User: How does this nanobody sit on its target, an acyl carrier protein from Desulfoluna?

Target: MTVLGKIQATLADILDVDAENIGTETYLFRDLDVESIDLLELAVSLSSEFNIDVNDDEVFLKTLRVYLSEPGDHITDTRAYLMEKYPYLTASRVDEILADQEGGPVLKVKDIADYVTWRSDAA

Starting nanobody: QVQLQESGGGLVEAGGSLRLSCLGSGLDLDRYVGGWFRQAPGKEREFVASILWSRDRTNYADSVKGRFTISRDNAKNTVYLQMSSLKPEDTAVYYCAGKQIGQPYVWGQGTQVTVSS

Predicted starting complex, target first:
């Protein structure tokens, strides 16, 4: 069972939907309409299934939207900052996120899988 | 501020039963997962069971499925762990834990469970 497959099954169970409808490019918020309580259940399930300490702020990109929307002179290179802040994201994924923000929350299933893989290796 | 207090630990014979309680204060129950972890001497702390309060949704470690039951009591702000068919390998300090969205885990002080053969 792949990391992605386990995450798909977990999401399907939490949301009571068919796992067949959950792909790598599926948005958690835009496509699956997840709520904060679903994310809490997901974080706990990932922690137990993969035996890792899941950090909500890291995995769900919660501070990303707050950071990018705040006024101020925080960063001269937003791309570099996000790659440092979220080391499990590829450069390509960061570019995609920066181009995609006006569509709403950007979190995808593949980001969860990449986080779990990264956290498991770093543990 | 969230605070958790365990009770109900003790010494019990193999095959016996024990009920642990976790009293919580300062909880936002609509957005709360309560749980139990345990740590045996010389081992890492491991997950035992969890319950999503608002949906009464439970999860269990494979090692305890069918023997342990987690539940909650809204009137008492309490999470329970009913342990049955206890084995010597269940001997550990049991910790109540709580998780709210965007917050770190909150831990109780632990209660010793000892299962004699």
């Amino acid at each position: 069972m792949t990391v992605l497959g386990k995450i798909q099954a977990t999401l399907a169970d939490i949301l009571d939907v068919d796992a067949e409808n959950i792909g790598t490019e599926t948005y958690l918020f835009r496509d699956l309409d997840v709520e904060s309580i679903d994310l809490l259940e997901l974080a706990v399930s990932l922690s137990s299934e993969f035996n890792i300490d899941v950090n909500d702020d890291e995995v769900f990109l919660k501070t990303l939207r707050v950071y990018l929307s705040e006024p101020g002179d925080h960063i001269t290179d937003t791309r570099a900052y996000l790659m440092e802040k979220y080391p499990y994201l590829t450069a390509s994924r960061v570019d995609e996120i920066l181009a995609d923000q006006e569509g709403g929350p950007v979190l995808k299933v593949k980001d969860i899988a990449d986080y779990v893989t990264w956290r498991s290796d770093a543990a | 501020q969230v605070q958790l207090q365990e009770s109900g630990g003790g010494l019990v014979e193999a095959g016996g039963s024990l009920r642990l309680s976790c009293l919580g204060s300062g909880l936002d129950l609509d957005r709360y997962v309560g749980g139990w972890f345990r740590q045996a001497p010389g081992k890492e702390r491991e997950f035992v069971a969890s319950i999503l309060w608002s949906r009464d949704r439970t999860n269990y470690a494979d090692s305890v499925k069918g023997r342990f039951t987690i539940s909650r009591d809204n009137a008492k702000n309490t999470v329970y762990l009913q342990m049955s068919s206890l084995k010597p390998e269940d001997t550990a300090v049991y910790y109540c834990a709580g998780k709210q969205i965007g917050q770190p885990y909150v831990w109780g002080q632990g209660t010793q469970v000892t299962v004699s053969s």

Advisor: It has no reliably predicted placement. Every structure and outcome here is computed, not measured in an assay. Numbering is sequential along each chain, and substitutions are always in the nanobody. Each mutant is built on and compared with the current lead, initially this design.

User: What is your verdict on p.Leu52Lys, p.Arg57Phe and p.Asn59Ser together?

Advisor: Unfavourable; predicted binding goes down. These CDR2 substitutions move a positive charge and add an aromatic ring, but neither design docks convincingly, so contacts offer no explanation.

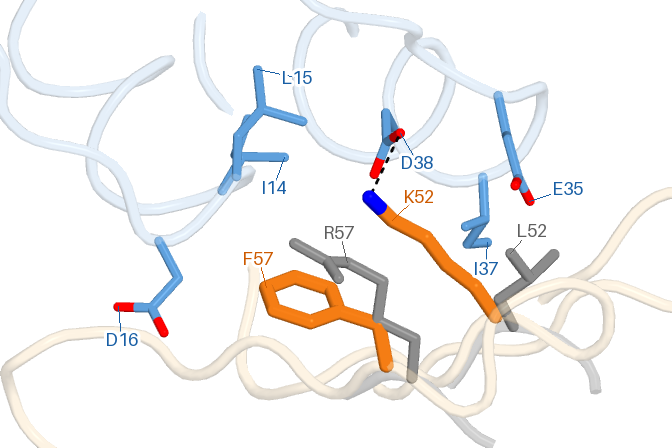
p.Leu52Lys and p.Arg57Phe near target Ile14, Ile37 and Asp38, with the old binder laid onto the new pose (old side chains gray, new orange, target blue). Throughout, dashed lines are the polar contacts of just the one model drawn; the text follows the consensus of the predictions, so the two can differ.

User: How would you classify binding with p.Asp30Asn, p.Leu52Tyr and p.Gly102Ser?

Advisor: Decreased, by prediction. CDR1 loses a charge while CDR2 and CDR3 gain bulk, and the placement stays uncertain.

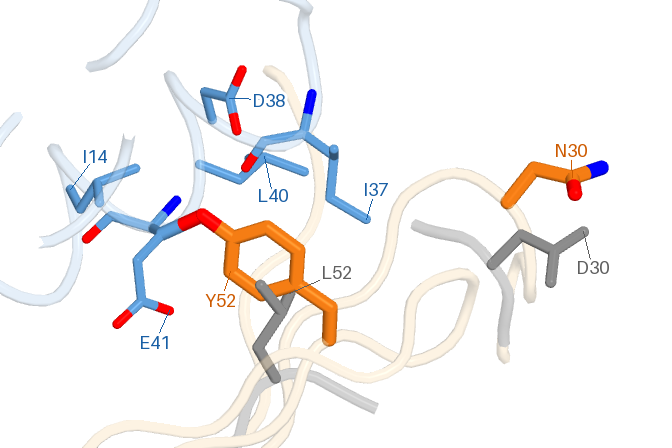
p.Leu52Tyr and p.Asp30Asn with target Ile37, Asp38, Leu40 and Glu41.

User: Would p.Arg31Ile, p.Tyr32Phe and p.Val33Ile mature affinity?

Advisor: No, predicted affinity stays about flat. A more hydrophobic CDR1 does not settle the pose.

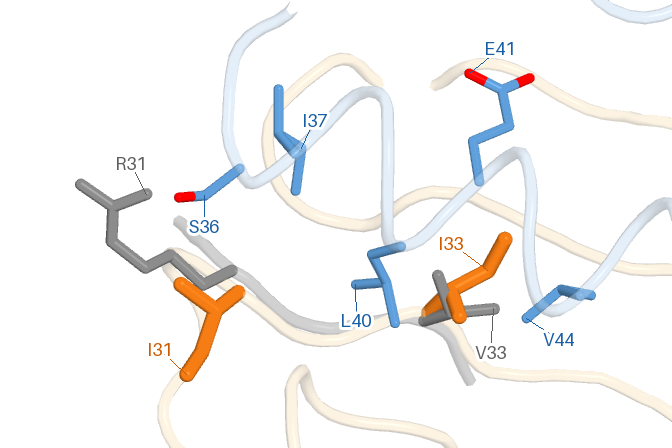
p.Val33Ile and p.Arg31Ile with target Ile37, Leu40 and Val44.

User: Is p.Lys99Pro likely to reinforce the interaction?

Advisor: No, the prediction has it undermined. Proline removes a charge and constrains the CDR3 backbone. Either could matter, but there is no dependable pose to check.

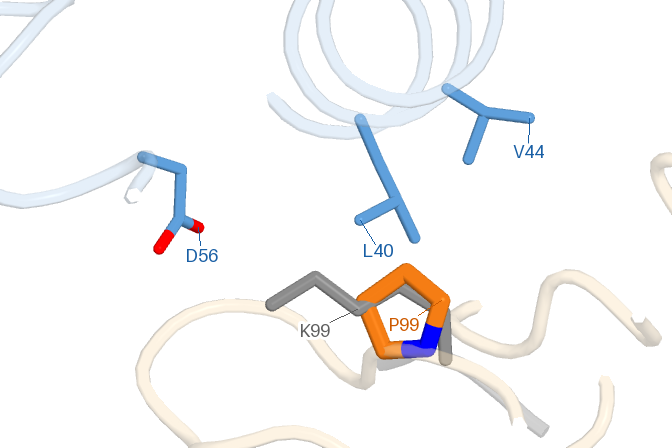
p.Lys99Pro with target Leu40, Val44 and Asp56.

User: Rate p.Asp30Thr, p.Arg55His and p.Lys99Arg: helps, hurts or neutral?

Advisor: The set hurts predicted binding. Nanobody position 99 stays positive while 30 and 55 largely lose their charges. The docking remains unresolved, as does the cause.

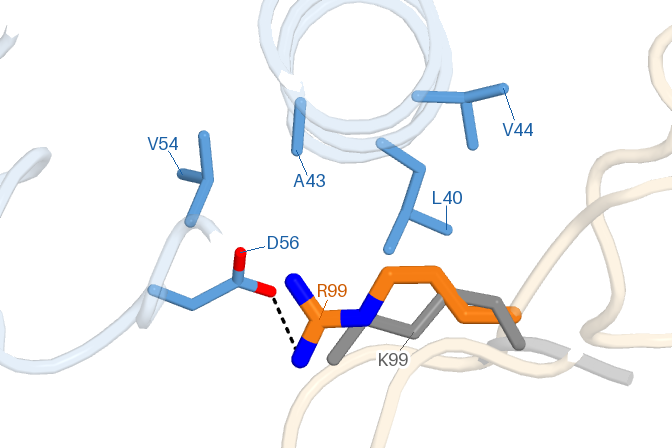
p.Lys99Arg with target Leu40, Val44 and Asp56.

User: Do p.Asp30Ser, p.Val33Ile and p.Leu52Thr bring a gain of affinity?

Advisor: No, they reduce predicted affinity. CDR1 loses an acid and gains a methyl group, and CDR2 becomes more polar, again without a trustworthy pose. The starting design remains the current lead.

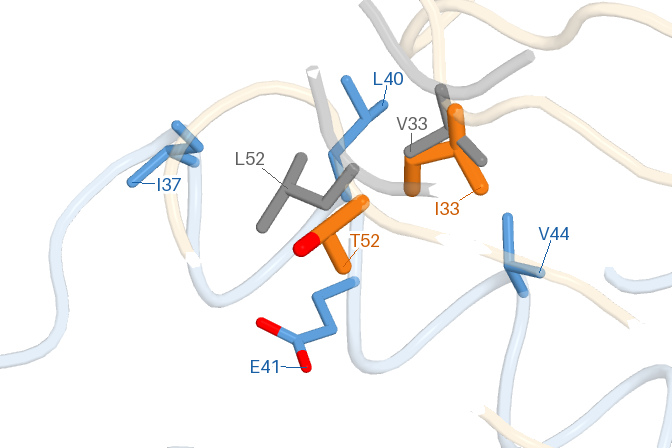
p.Val33Ile and p.Leu52Thr with target Ile37, Leu40, Glu41 and Val44.

User: What verdict would you give p.Arg31Asn with p.Gly102Tyr?

Advisor: Very favourable; predicted binding rises sharply, and a credible pose appears. In CDR3, where glycine had no side chain, Tyr102 lies against target Asp56, Asp57, Phe60 and Lys62, with a backbone hydrogen bond to Asp56. In CDR1, Asn31 only grazes target Ile37 and Leu40. The ring looks like the larger contributor, though the pair is not separated here. This mutant becomes the current lead.

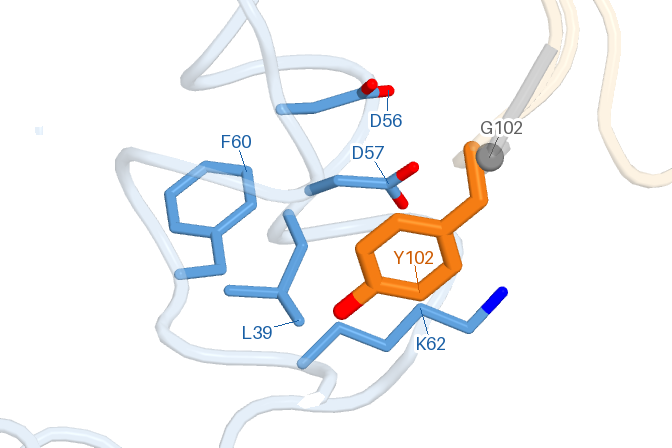
p.Gly102Tyr with target Asp56, Asp57, Phe60 and Lys62.

User: Is binding increased, decreased or unchanged by p.Arg57Asn?

Advisor: Decreased, in the prediction. Arg57 in CDR2 forms salt bridges with target Asp13 and Glu41 and rests against the latter. Short, neutral asparagine keeps only a hydrogen bond to Glu41, suggesting that this acidic patch rewards reach and positive charge.

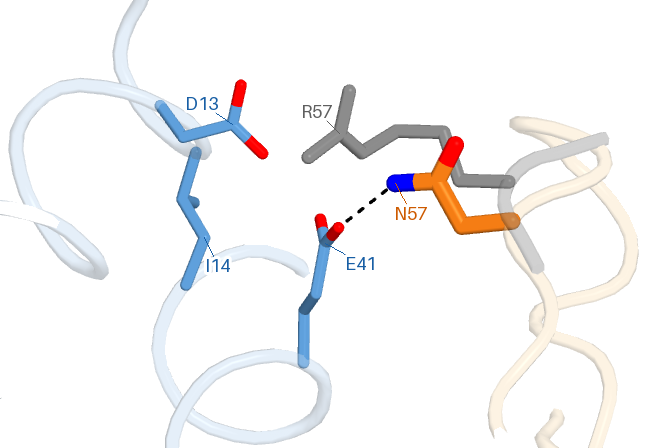
p.Arg57Asn with target Asp13, Ile14 and Glu41.

User: Would p.Ile101Leu count as affinity-maturing?

Advisor: Yes, it matures predicted affinity. Ile101 in CDR3 contacts target Leu39, Leu40, Asp56 and Phe60. Leucine keeps them all and adds target Ser36. Branching one carbon farther from the backbone probably fits this largely hydrophobic site better. It joins the current lead.

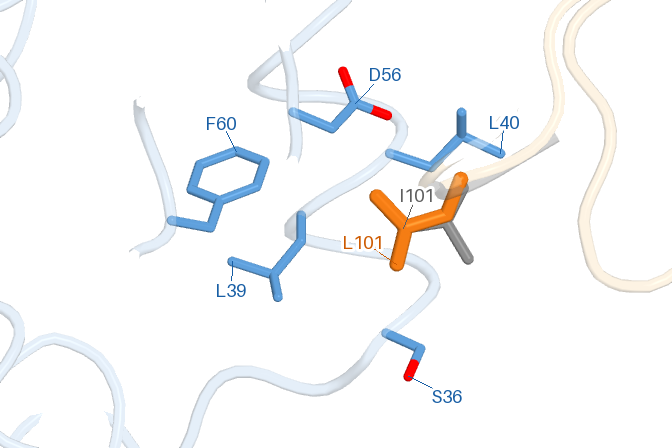
p.Ile101Leu with target Ser36, Leu39, Leu40, Asp56 and Phe60.

User: Are p.Asn31Arg, p.Arg57Tyr and p.Tyr102Lys likely to reinforce the interaction?

Advisor: No, it is predicted to be severely undermined, and the pose becomes unreliable. The mutant restores the original Arg31 while removing both the charge that pairs with target Asp13 and Glu41 and the ring against target Phe60. Their shares of the loss cannot be separated.

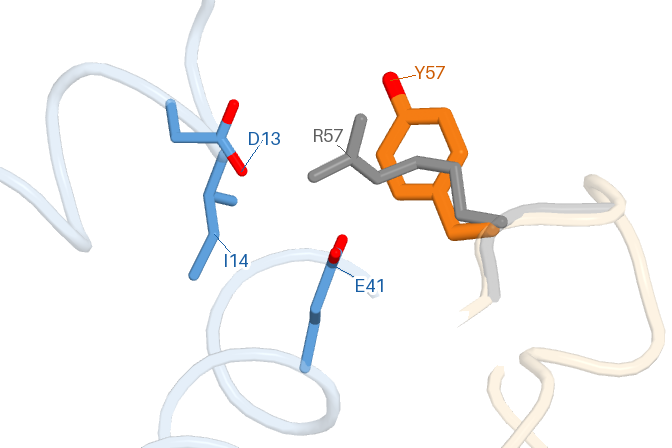
p.Arg57Tyr with target Asp13, Ile14 and Glu41, the mutant laid onto the earlier design's pose.

User: How do you rate p.Tyr102Thr?

Advisor: It hurts predicted binding badly. Threonine retains the backbone hydrogen bond to target Asp56 and contact with Lys62, but loses tyrosine's packing against Asp56, Asp57 and Phe60. This lone substitution shows that the side chain matters, probably through the ring's broad surface.

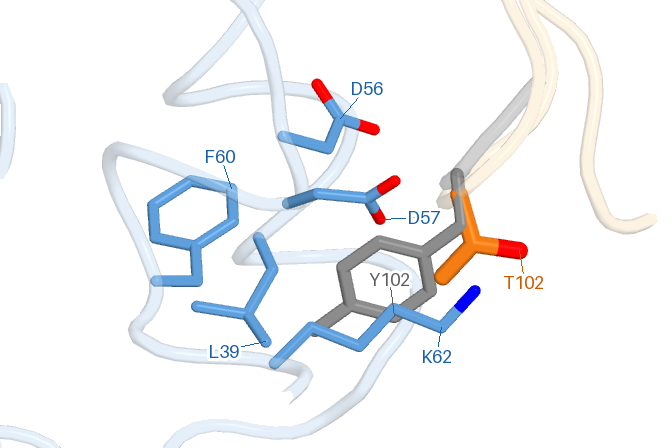
p.Tyr102Thr with target Asp56, Asp57, Phe60 and Lys62.

User: Is p.Val33Ile alone a gain-of-affinity substitution?

Advisor: No, predicted affinity is essentially unchanged. Val33 in CDR1 sits against target Leu40 and Val44. Isoleucine also reaches Glu41, but an extra methyl group apparently gains little beside an acid. The current lead keeps valine.

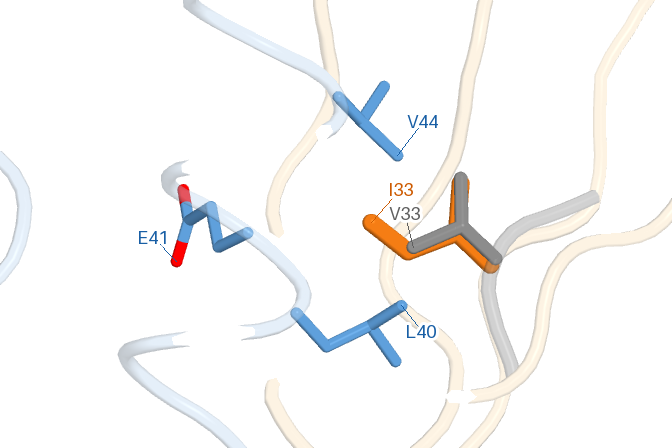
p.Val33Ile with target Leu40, Glu41 and Val44.

User: And your verdict on p.Leu101Val with p.Tyr105Val?

Advisor: Very unfavourable; predicted binding plunges, and no dependable pose remains. Valine may be too short to fill Leu101's site among target Leu39, Leu40 and Phe60. Tyr105, also in CDR3, only brushes target Val44 and Ser47, but could support the loop, so either substitution may be responsible.

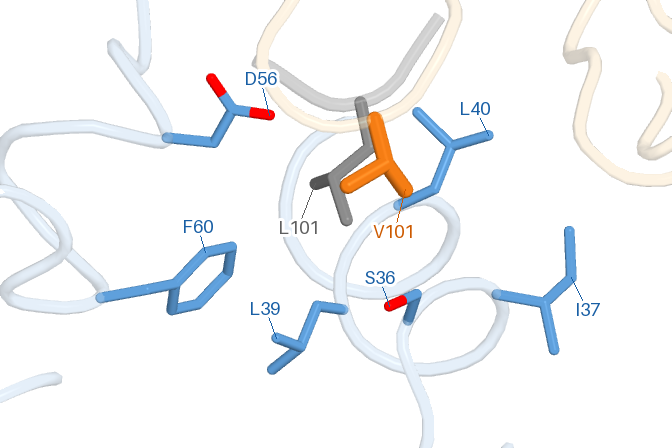
p.Leu101Val with target Leu39, Leu40 and Phe60.

User: How would you classify p.Leu101Glu, p.Tyr102Thr and p.Tyr105Phe together?

Advisor: Predicted binding is greatly decreased. Glu101 hydrogen-bonds to target Ser36 and still touches Leu40, but loses Leu39, Asp56 and Phe60. Thr102 keeps only its backbone bond. Phe105 sits closer against target Val44 and Ser47, while nanobody Leu52 loses contact with target Glu41. An acid seems ill suited to a hydrophobic site beside target Asp56, but p.Tyr102Thr alone already causes a large drop.

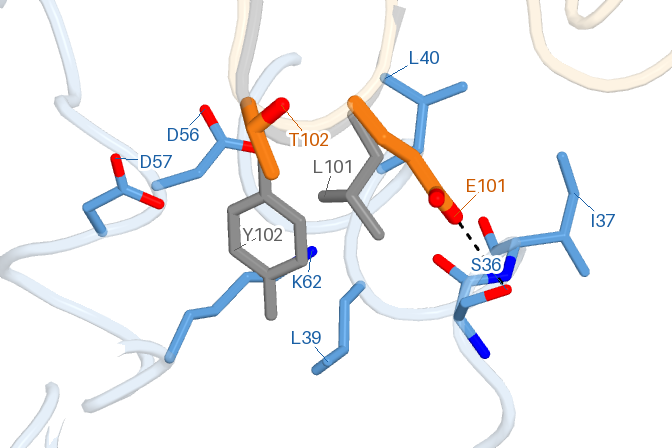
p.Leu101Glu and p.Tyr102Thr with target Ser36, Leu40, Asp56 and Lys62.

User: Would p.Tyr32Thr with p.Tyr102Trp mature affinity?

Advisor: No, the pair erodes predicted affinity. Tryptophan keeps all of Tyr102's partners, and CDR1 position 32 skims target Leu40 before and after. The contacts explain neither the decline nor which substitution causes it.

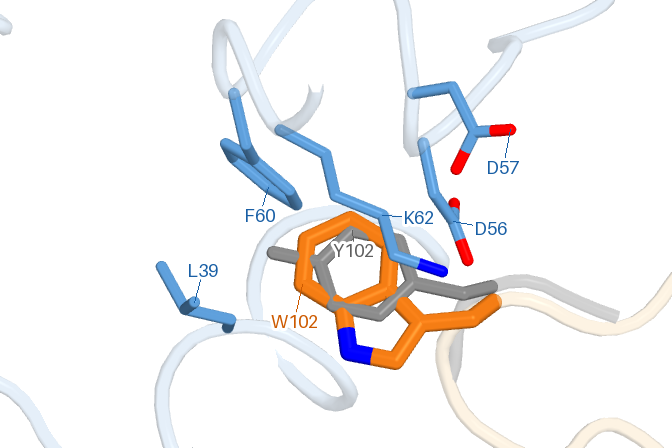
p.Tyr102Trp with target Asp56, Asp57, Phe60 and Lys62.

User: Is the interaction likely to be reinforced by p.Leu52Phe?

Advisor: No, it is expected to weaken. Leu52 in CDR2 lies against target Ile37 and Glu41, and phenylalanine adds Leu40. Nanobody Arg55 gains a salt bridge to target Glu41, but nanobody Val33 loses target Val44. The bulky ring may shift the fit at its neighbour's expense.

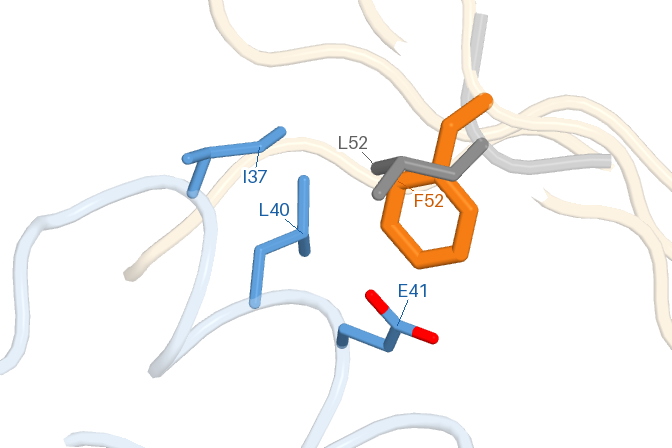
p.Leu52Phe with target Ile37, Leu40 and Glu41.

User: Rate p.Asp30Ser, p.Leu52Val and p.Gln103Val together.

Advisor: They help predicted binding, and all enter the current lead. Each position keeps its partners: Val52 meets target Ile37 and Glu41, Ser30 grazes target Ile37, and Val103 in CDR3 grazes target Asp56. Nanobody Arg55 gains the salt bridge to target Glu41, this time with Val33's contacts intact. Less bulk at 52, or one less acid facing an acidic target, might help, but no substitution is isolated.

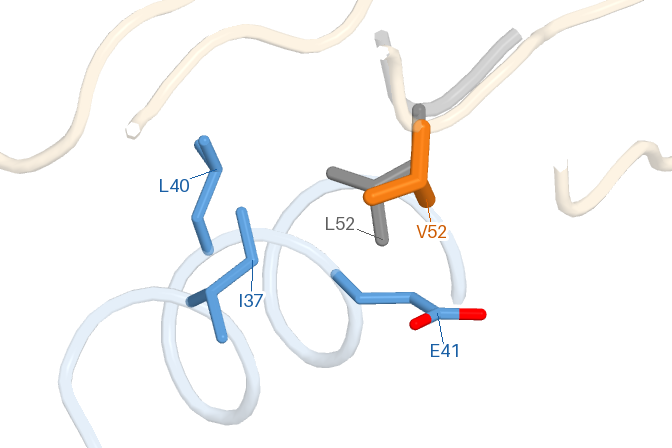
p.Leu52Val with target Ile37, Leu40 and Glu41.

User: Which design comes out best overall?

Advisor: That one, carrying p.Asp30Ser, p.Arg31Asn, p.Leu52Val, p.Ile101Leu, p.Gly102Tyr and p.Gln103Val. It has a confidently modelled interface and is predicted to bind far better than the start.

Final nanobody: QVQLQESGGGLVEAGGSLRLSCLGSGLDLSNYVGGWFRQAPGKEREFVASIVWSRDRTNYADSVKGRFTISRDNAKNTVYLQMSSLKPEDTAVYYCAGKQLYVPYVWGQGTQVTVSS

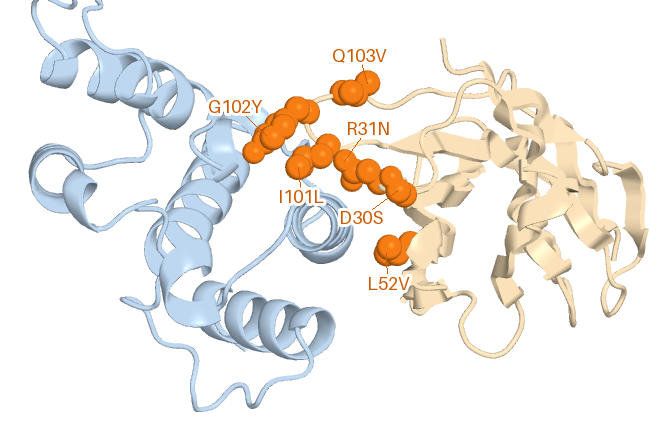
The whole final complex, with the target pale blue, the nanobody pale orange and side chains differing from the start as orange spheres.

User: So what does this target want from a binder?

Advisor: The predictions favour hydrophobic packing on its helices, flanked by positive charges. In CDR3, that means leucine at 101 against target Leu39, Leu40 and Phe60, and tyrosine at 102 across target Asp56, Asp57, Phe60 and Lys62. Modest aliphatic side chains suit nanobody positions 33, on target Leu40 and Val44, and 52, on target Ile37. Framework Phe47 adds contact with target Ser48.

Long, basic side chains meet the target's acids: nanobody Arg57 pairs with Asp13 and Glu41, Arg55 with Asp38 and Glu41, and Lys99 with Asp56.

The predictions disfavour threonine at 102, asparagine at 57, proline at 99 and phenylalanine at 52. Valine or glutamate at 101 and tryptophan at 102 are also suspect, though seen only alongside other substitutions. Extra contacts alone do not ensure better predicted binding.